Designing a minibinder against a DsbD N-terminal domain protein

The target is a Chloroflexota protein annotated as containing the N-terminal domain of the thiol:disulfide interchange protein DsbD. The sequence used here may be just one domain of it.

Target sequence: MKKNLRFVFCLLLLLAACGSQPDLKPGSPINLASFTENSVTVTLSLELDSAGQAWLAATFTPDDPEGHVYSKDIPRDGVDGLGRPTLLELAPGSRMQAAGPLAESVPATETDLEGLLVYPAGAVTLRLPVSLPPGNGWIEESISVTYMACGSGSCWPPVIGKIVLVRVPGADAILKP

The site is made mostly of loops. One runs from Asp80 to Arg84, with Leu82 between two glycines; another supplies Asp112, Leu113 and Leu116; and a third runs from Gly153 through Cys155 to Pro158. Met148 and Cys150 contribute from a strand.

The binder is a helical miniprotein of 70 residues, with this starting sequence: MSEKMKEFLKILEPKLEAYYKNHPEAVEKYKGQPNKLAVYAIVQILKEEPGFEYKFGDELIKFTKWLKDN

A model of the two together, with the target as the first chain:
């Protein structure tokens, strides 16, 4: 007969978490996370387009101004073992769902090795259209990123399937303008 | 040929020789196809020595293209 005390405690924690309501509007992205690893600064954000579609965005910025990352469309194992794709994905067990394919901000071009495609030097943004998780307020979610930077005659080790913990607005919080 | 490409080939040659000695099944599979065998072996070497890609990425791209074209 002590289970009711746990429910009251959990309810109080939920009320404290609701002190900062989500506010996602077109043209006003929410910053979700930022980090630097293996010579790339990654910023994750959540955007809302004019049609009401939510987009998960990741910007990959090599530290080397002549540095680049590889196309989202190369094989996961690279081309003849070379390179790794730049990817933005929903982690296993995510309550978000992809609403379409991963999009790129700039086209990739071919290297000397056929099929080994690279983005131009500098930053590239990948965008994934998503449904938001059910609920009100802020919902914890996990995002997965993959990338490998090369430039100035060398490469950094790849980051493969890195899990990034973020908080996103629940779907019920956004549908009420 | 660039000095970095010469360094790359000098390091790669004994790695290929060791791979072939230790993998007669691969040598037999690609018998008469030395450039395909070399591409296959390089892919296997990179799995065990990923730092080789980090140092010699450009040389690997150029050499792998040459092997596939010839």
């Amino acid at each position: 007969m002590k289970k009711n005390l746990r429910f009251v405690f959990c309810l109080l924690l939920l009320l404290a978490a609701c002190g900062s309501q989500p506010d996602l509007k077109p043209g006003s992205p929410i910053n979700l996370a930022s980090f630097t690893e293996n010579s790339v600064t990654v910023t994750l954000s959540l955007e809302l387009d004019s049609a009401g579609q939510a987009w998960l965005a990741a910007t990959f910025t090599p530290d080397d101004p002549e540095g680049h990352v590889y196309s989202k469309d190369i094989p996961r194992d690279g081309v003849d073992g070379l390179g790794r794709p730049t990817l933005l994905e929903l982690a296993p067990g995510s309550r978000m769902q992809a609403a379409g394919p991963l999009a790129e901000s700039v086209p990739a071009t071919e290297t000397d090795l056929e099929g080994l495609l690279v983005y131009p030097a500098g930053a590239v943004t990948l965008r994934l259209p998503v449904s938001l998780p059910p609920g009100n307020g802020w919902i914890e979610e996990s995002i997965s990123v993959t990338y490998m930077a090369c430039g100035s005659g060398s490469c950094w080790p790849p980051v493969i399937g890195k899990i990034v913990l973020v908080r996103v607005p629940g779907a019920d919080a956004i549908l009420k303008p | 040929m660039s000095e970095k490409m010469k360094e790359f080939l000098k390091i790669l040659e004994p790695k290929l020789e060791a791979y072939y000695k230790n993998h007669p099944e691969a040598v037999e599979k690609y018998k008469g196809q030395p450039n395909k065998l070399a591409v296959y072996a390089i892919v296997q070497i990179l799995k065990e020595e990923p730092g080789f890609e980090y140092k010699f990425g450009d040389e690997l791209i150029k050499f792998t293209k040459w092997l596939k074209d010839n």

It meets the target mainly through helix 4, with further contacts from helices 1 and 3. All the structures and binding outcomes described here are computed predictions, and none has been measured.

Trial 1. K55E reverses a charge on binder helix 4, where Lys55 only grazes the target's Gly153. The change is computed to be favorable and joins the running best. Glu55 brushes target Gly153 and Ser154, while binder Lys68 stops packing against target Asp80 but keeps its salt bridge. Such light contacts do not explain the gain, although longer-range electrostatics may contribute.

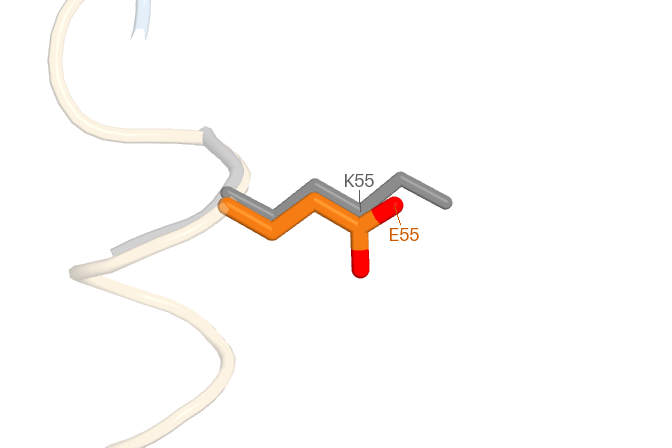
K55E, with the old side chain in gray and the new one in orange; target residues are blue in the close-ups, but none is near enough to be drawn here. In every panel, a dashed line is a polar contact in that particular model; some don't hold up in repeat predictions, and the text doesn't count them.

Trial 2. Binder Lys65, on helix 4, lies against the target's Asp112, and K65R trades its amine for a guanidinium group. The result is a large predicted loss, so the lysine stays. No reliable bound arrangement emerges, leaving no new contacts to inspect. Since both residues are positive, charge alone appears insufficient here.

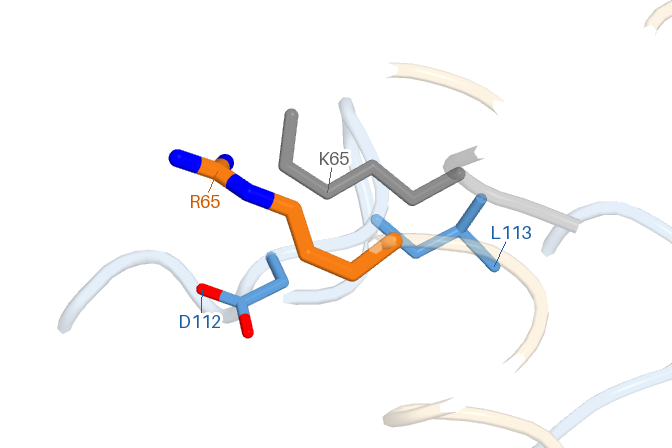
K65R with target residues Asp112 and Leu113.

Trial 3. D58R puts a long, positive side chain in place of helix 4's Asp58, which rests on target Gly153 in the running best. The predicted effect is strongly negative, and the change is dropped. The binder can no longer be placed with confidence. Arginine may crowd the target loop, or the charge reversal may disturb the binder's own helix.

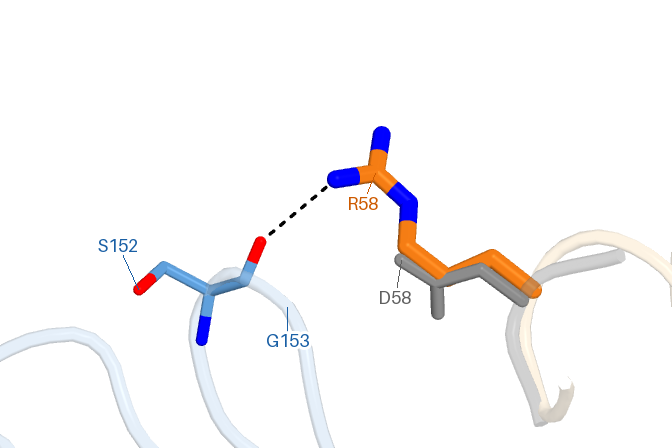
D58R beside Ser152 and Gly153 of the target.

Trial 4. Thr64, on binder helix 4, touches the target's Asp80 and Leu113; T64I keeps its branched shape but replaces the hydroxyl with an ethyl group. This is predicted to be beneficial and is carried forward with K55E. Ile64 retains both contacts and also reaches target Leu82, while binder Asp58 loses touch with target Gly153. The likely benefit is a more continuous nonpolar surface between leucines on two different target loops.

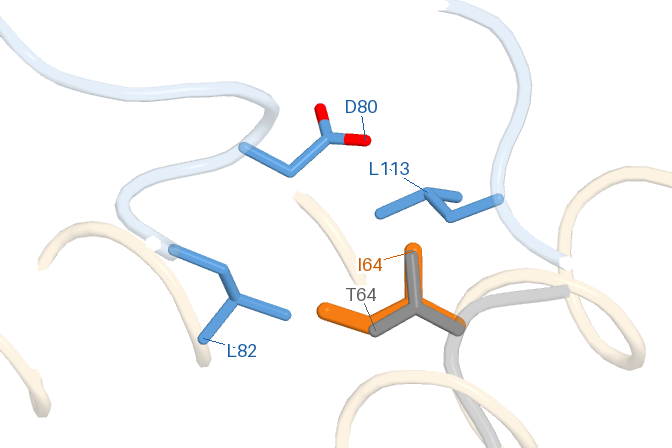
T64I among target residues Asp80, Leu82 and Leu113.

Trial 5. I61L moves the branch point of Ile61, a helix 4 residue packed against the target's Leu116. The change is computed to be highly unfavorable, and the isoleucine is retained. The complex is too uncertain to read in detail. Because the two side chains match in size and are similarly hydrophobic, shape is the probable issue, either at the interface or within the binder.

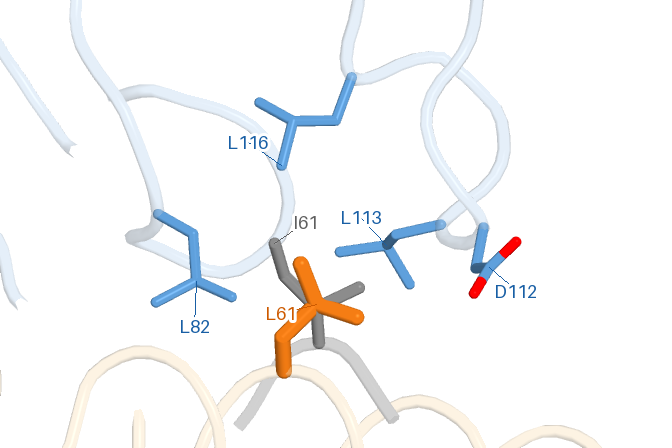
I61L with the target's Leu82, Asp112, Leu113 and Leu116.

Trial 6. K65M replaces binder Lys65, still against target Asp112, with an uncharged chain of similar reach. A large predicted loss follows, and the running best is unchanged. There is no dependable model of the new contacts. Taken with the arginine result, this suggests that the position needs both lysine's charge and its slender shape beside the aspartate.

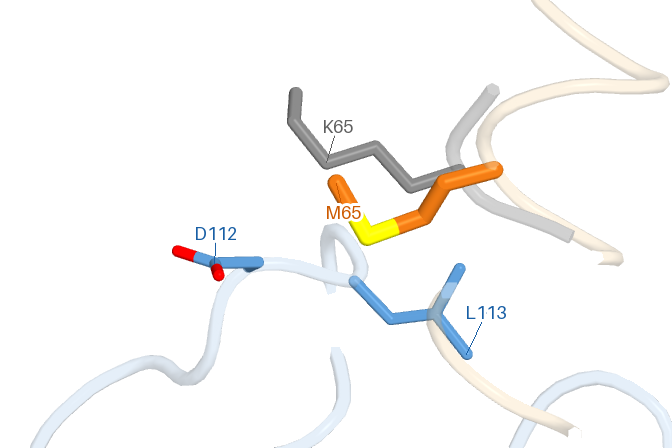
K65M near Asp112 and Leu113 of the target.

Trial 7. Near the end of helix 4, binder Lys68 forms a salt bridge with target Asp80, and K68R preserves the positive charge. It is predicted to be strongly deleterious and is not kept. The binding geometry becomes uncertain. Arginine can ordinarily pair with aspartate, so its broader end group may simply fit this spot poorly.

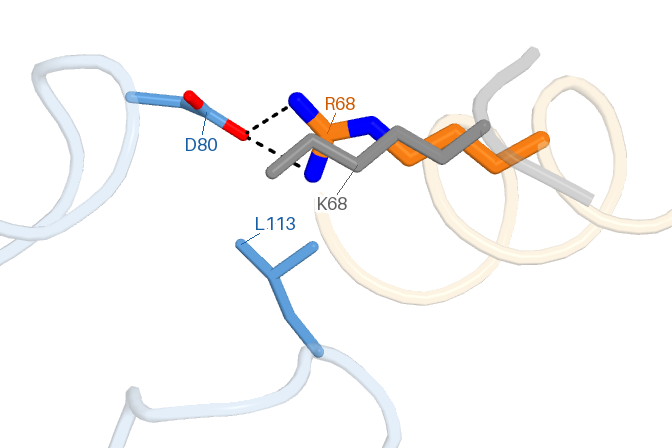
K68R with target residues Asp80 and Leu113.

Trial 8. E53W introduces an indole ring on binder helix 4, where Glu53 lies against target Leu82 and Met148 and hydrogen bonds to the backbone of Gly83. The predicted effect is sharply negative, so Glu53 remains. No convincing complex is obtained. Tryptophan cannot accept a hydrogen bond as a carboxylate does, and its bulk may also be hard to accommodate.

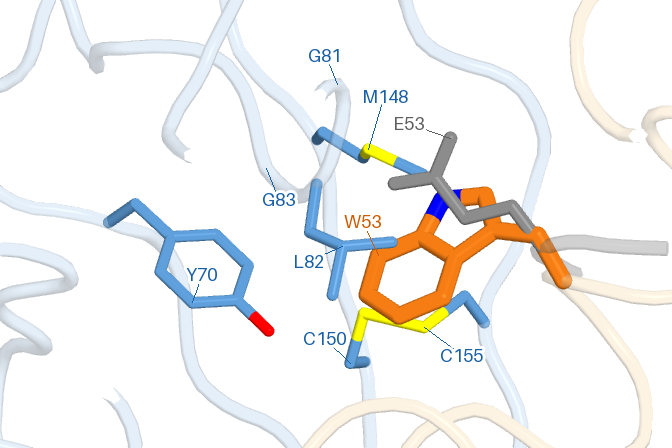
E53W amid target residues including Tyr70, Leu82, Gly83 and Met148.

Trial 9. Binder Tyr54, also on helix 4, sits against the target's Met148, Pro157 and Pro158, and its backbone hydrogen bonds to that of Cys155. Y54L substitutes a smaller aliphatic side chain. This is computed to be unfavorable, and the tyrosine stays. Leu54 keeps the backbone bond and touches target Cys155, Trp156 and Pro157, but gives up Met148 and Pro158. The aromatic ring probably spans the methionine and the proline pair in a way leucine cannot.

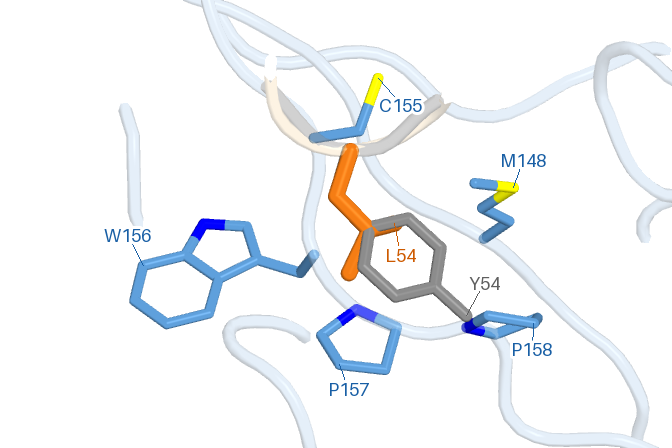
Y54L with target Met148, Cys155, Trp156, Pro157 and Pro158.

Trial 10. On binder helix 3, V43S makes Val43, which contacts target Asp80, smaller and polar. The change is predicted to be about neutral and is not carried forward. Ser43 still touches Asp80, binder Val39 picks up a contact with that aspartate, and binder Leu46 meets target Gly81 and Leu82. The position may be tolerant, or its neighbors may make up for the lost bulk.

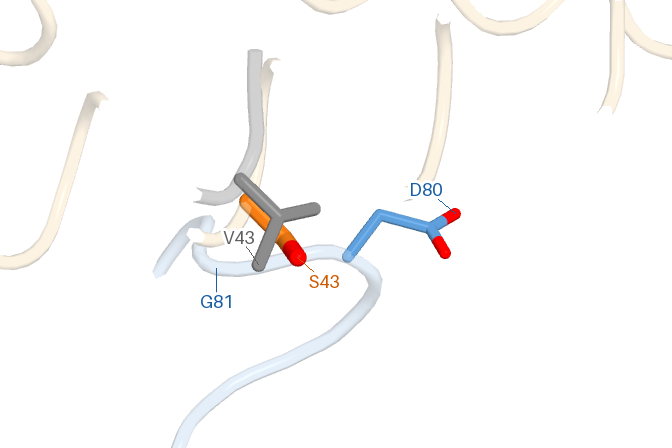
V43S beside the target's Asp80 and Gly81.

Trial 11. L60Y places a phenol ring where Leu60, on binder helix 4, meets target Leu82. The predicted loss is large, and Leu60 is retained. Tyr60 still touches Leu82 and hydrogen bonds to the backbone of target Asp80, while binder residues 55, 57 and 58 gain backbone hydrogen bonds to target Gly153 or Ser154. However, binder Glu53 loses its hold on target Leu82 and Gly83, and binder Lys4 loses its bond to the Gly153 backbone. The larger ring seems to shift the binder, at a cost the new hydrogen bonds do not repay.

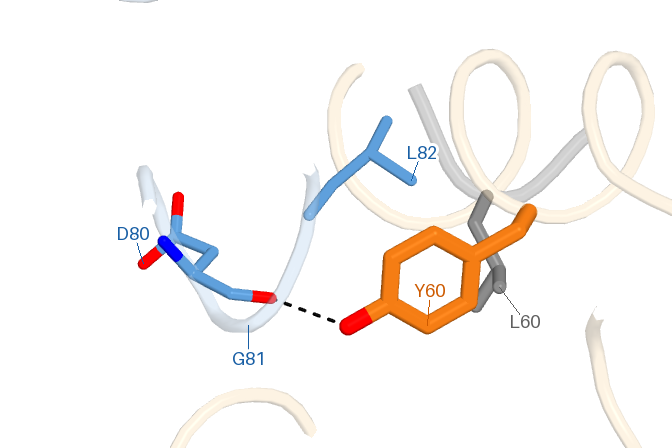
L60Y with target residues Asp80, Gly81 and Leu82.

Trial 12. L60A cuts the same binder leucine, the partner of target Leu82, back to a methyl group. The change is computed to be very unfavorable and is set aside. Ala60 still contacts Leu82, but binder Ile64 no longer does. Elsewhere, binder Leu46 reaches target Leu82, binder Ile61 reaches target Leu113, and binder Glu53 forms a salt bridge with target Arg84. These additions apparently cannot offset thinner packing from helix 4 around Leu82.

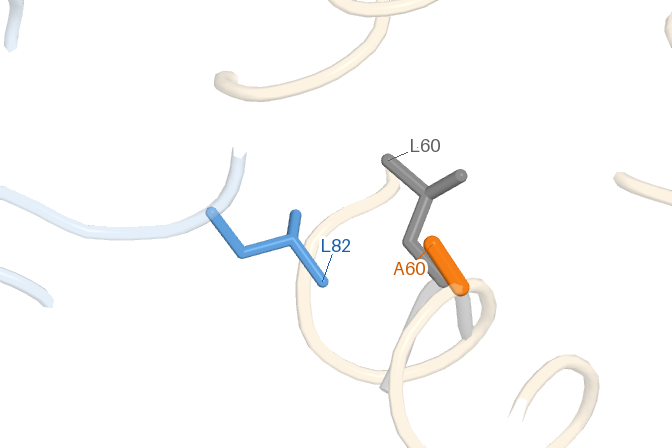
L60A next to the target's Leu82.

Trial 13. E53N shortens and neutralizes binder Glu53, which contacts target Leu82, Met148 and the Gly83 backbone. It is predicted to be severely deleterious, leaving the running best as it was. The binder finds no well-defined position on the target. With both a larger and a smaller replacement disfavored, glutamate's combination of reach and charge is probably what suits this site.

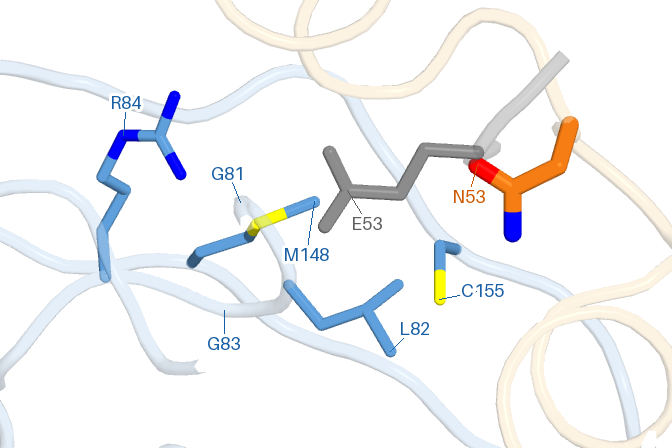
E53N among target residues including Leu82, Gly83, Arg84 and Met148.

Trial 14. L60V keeps a hydrophobic side chain where binder Leu60 rests on target Leu82, but makes it shorter. This brings a large predicted loss and is not adopted. Val60 touches Leu82, and binder Leu46 and Ile61 gain contacts with target Leu82 and Leu113, respectively. As with alanine, though, binder Ile64 parts from Leu82. The three substitutions together suggest a narrow size preference that leucine meets.

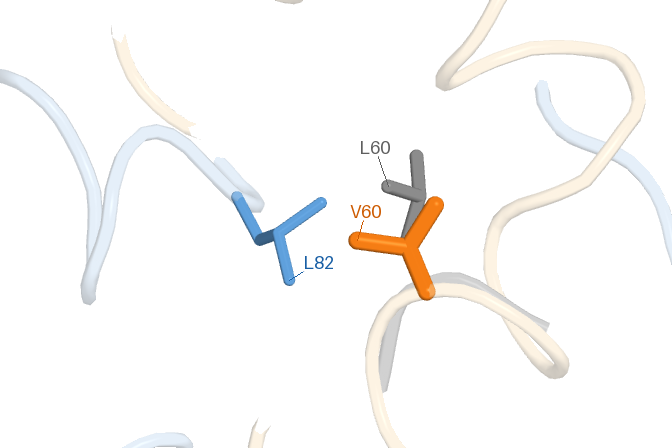
L60V with target residue Leu82.

Trial 15. G57M adds a side chain at Gly57, a helix 4 position with no consistent contact with the target. The predicted effect is positive, and the change enters the running best. Met57 nestles against target Leu82, Cys150 and Cys155. Binder Glu53 also gains a salt bridge to target Arg84, and binder Tyr54 and Ile61 add packing on target Cys155 and Leu113, respectively. The flexible thioether probably fills a vacant nonpolar space, and replacing glycine may steady the helix as well.

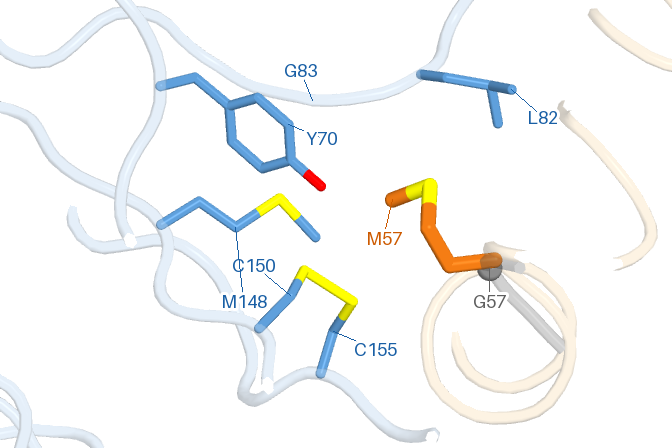
G57M amid target residues including Leu82, Met148, Cys150 and Cys155.

The best design overall combines K55E, T64I and G57M. It shows a large predicted gain over the start, and its interface is modelled with confidence.

Final sequence: MSEKMKEFLKILEPKLEAYYKNHPEAVEKYKGQPNKLAVYAIVQILKEEPGFEYEFMDELIKFIKWLKDN

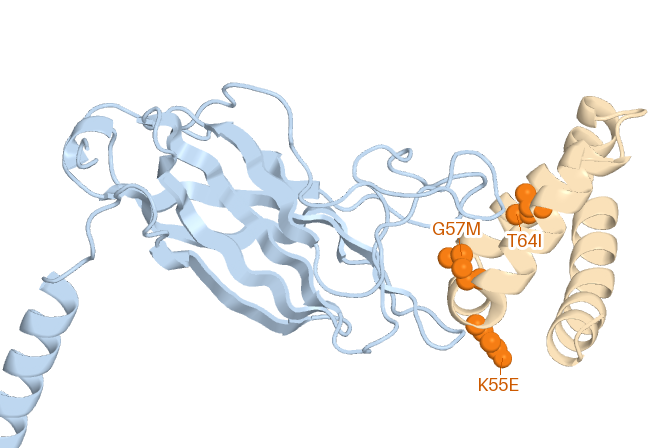
The whole final complex, with the target in pale blue, the binder in pale orange and the side chains changed by K55E, G57M and T64I as orange spheres.

Against this target, the predictions favor a helix that lays closely fitted nonpolar side chains around target Leu82 and its neighbors. Binder Met57, Leu60 and Ile64 all touch that leucine, with Met57 extending to the target's two cysteines and Ile64 to its Leu113. Binder Ile61 covers target Leu113 and Leu116, and the aromatic Tyr54 spans target Met148 and the prolines while its backbone bonds to Cys155.

Around this core, the preferred polar residues are specific: glutamate at binder position 53 for the target's Gly83 backbone and Arg84, and lysines at 65 and 68 for its Asp112 and Asp80. At the edge, glutamate is favored over lysine at binder position 55, while 43 accepts valine or serine. The predictions argue against arginine at 58, 65 or 68, removing the charge at 53 or 65, resizing Leu60, and putting leucine at 54 or 61. They favor adding nonpolar bulk where there appears to be room, as at 57 and 64, while preserving the shapes that already fit.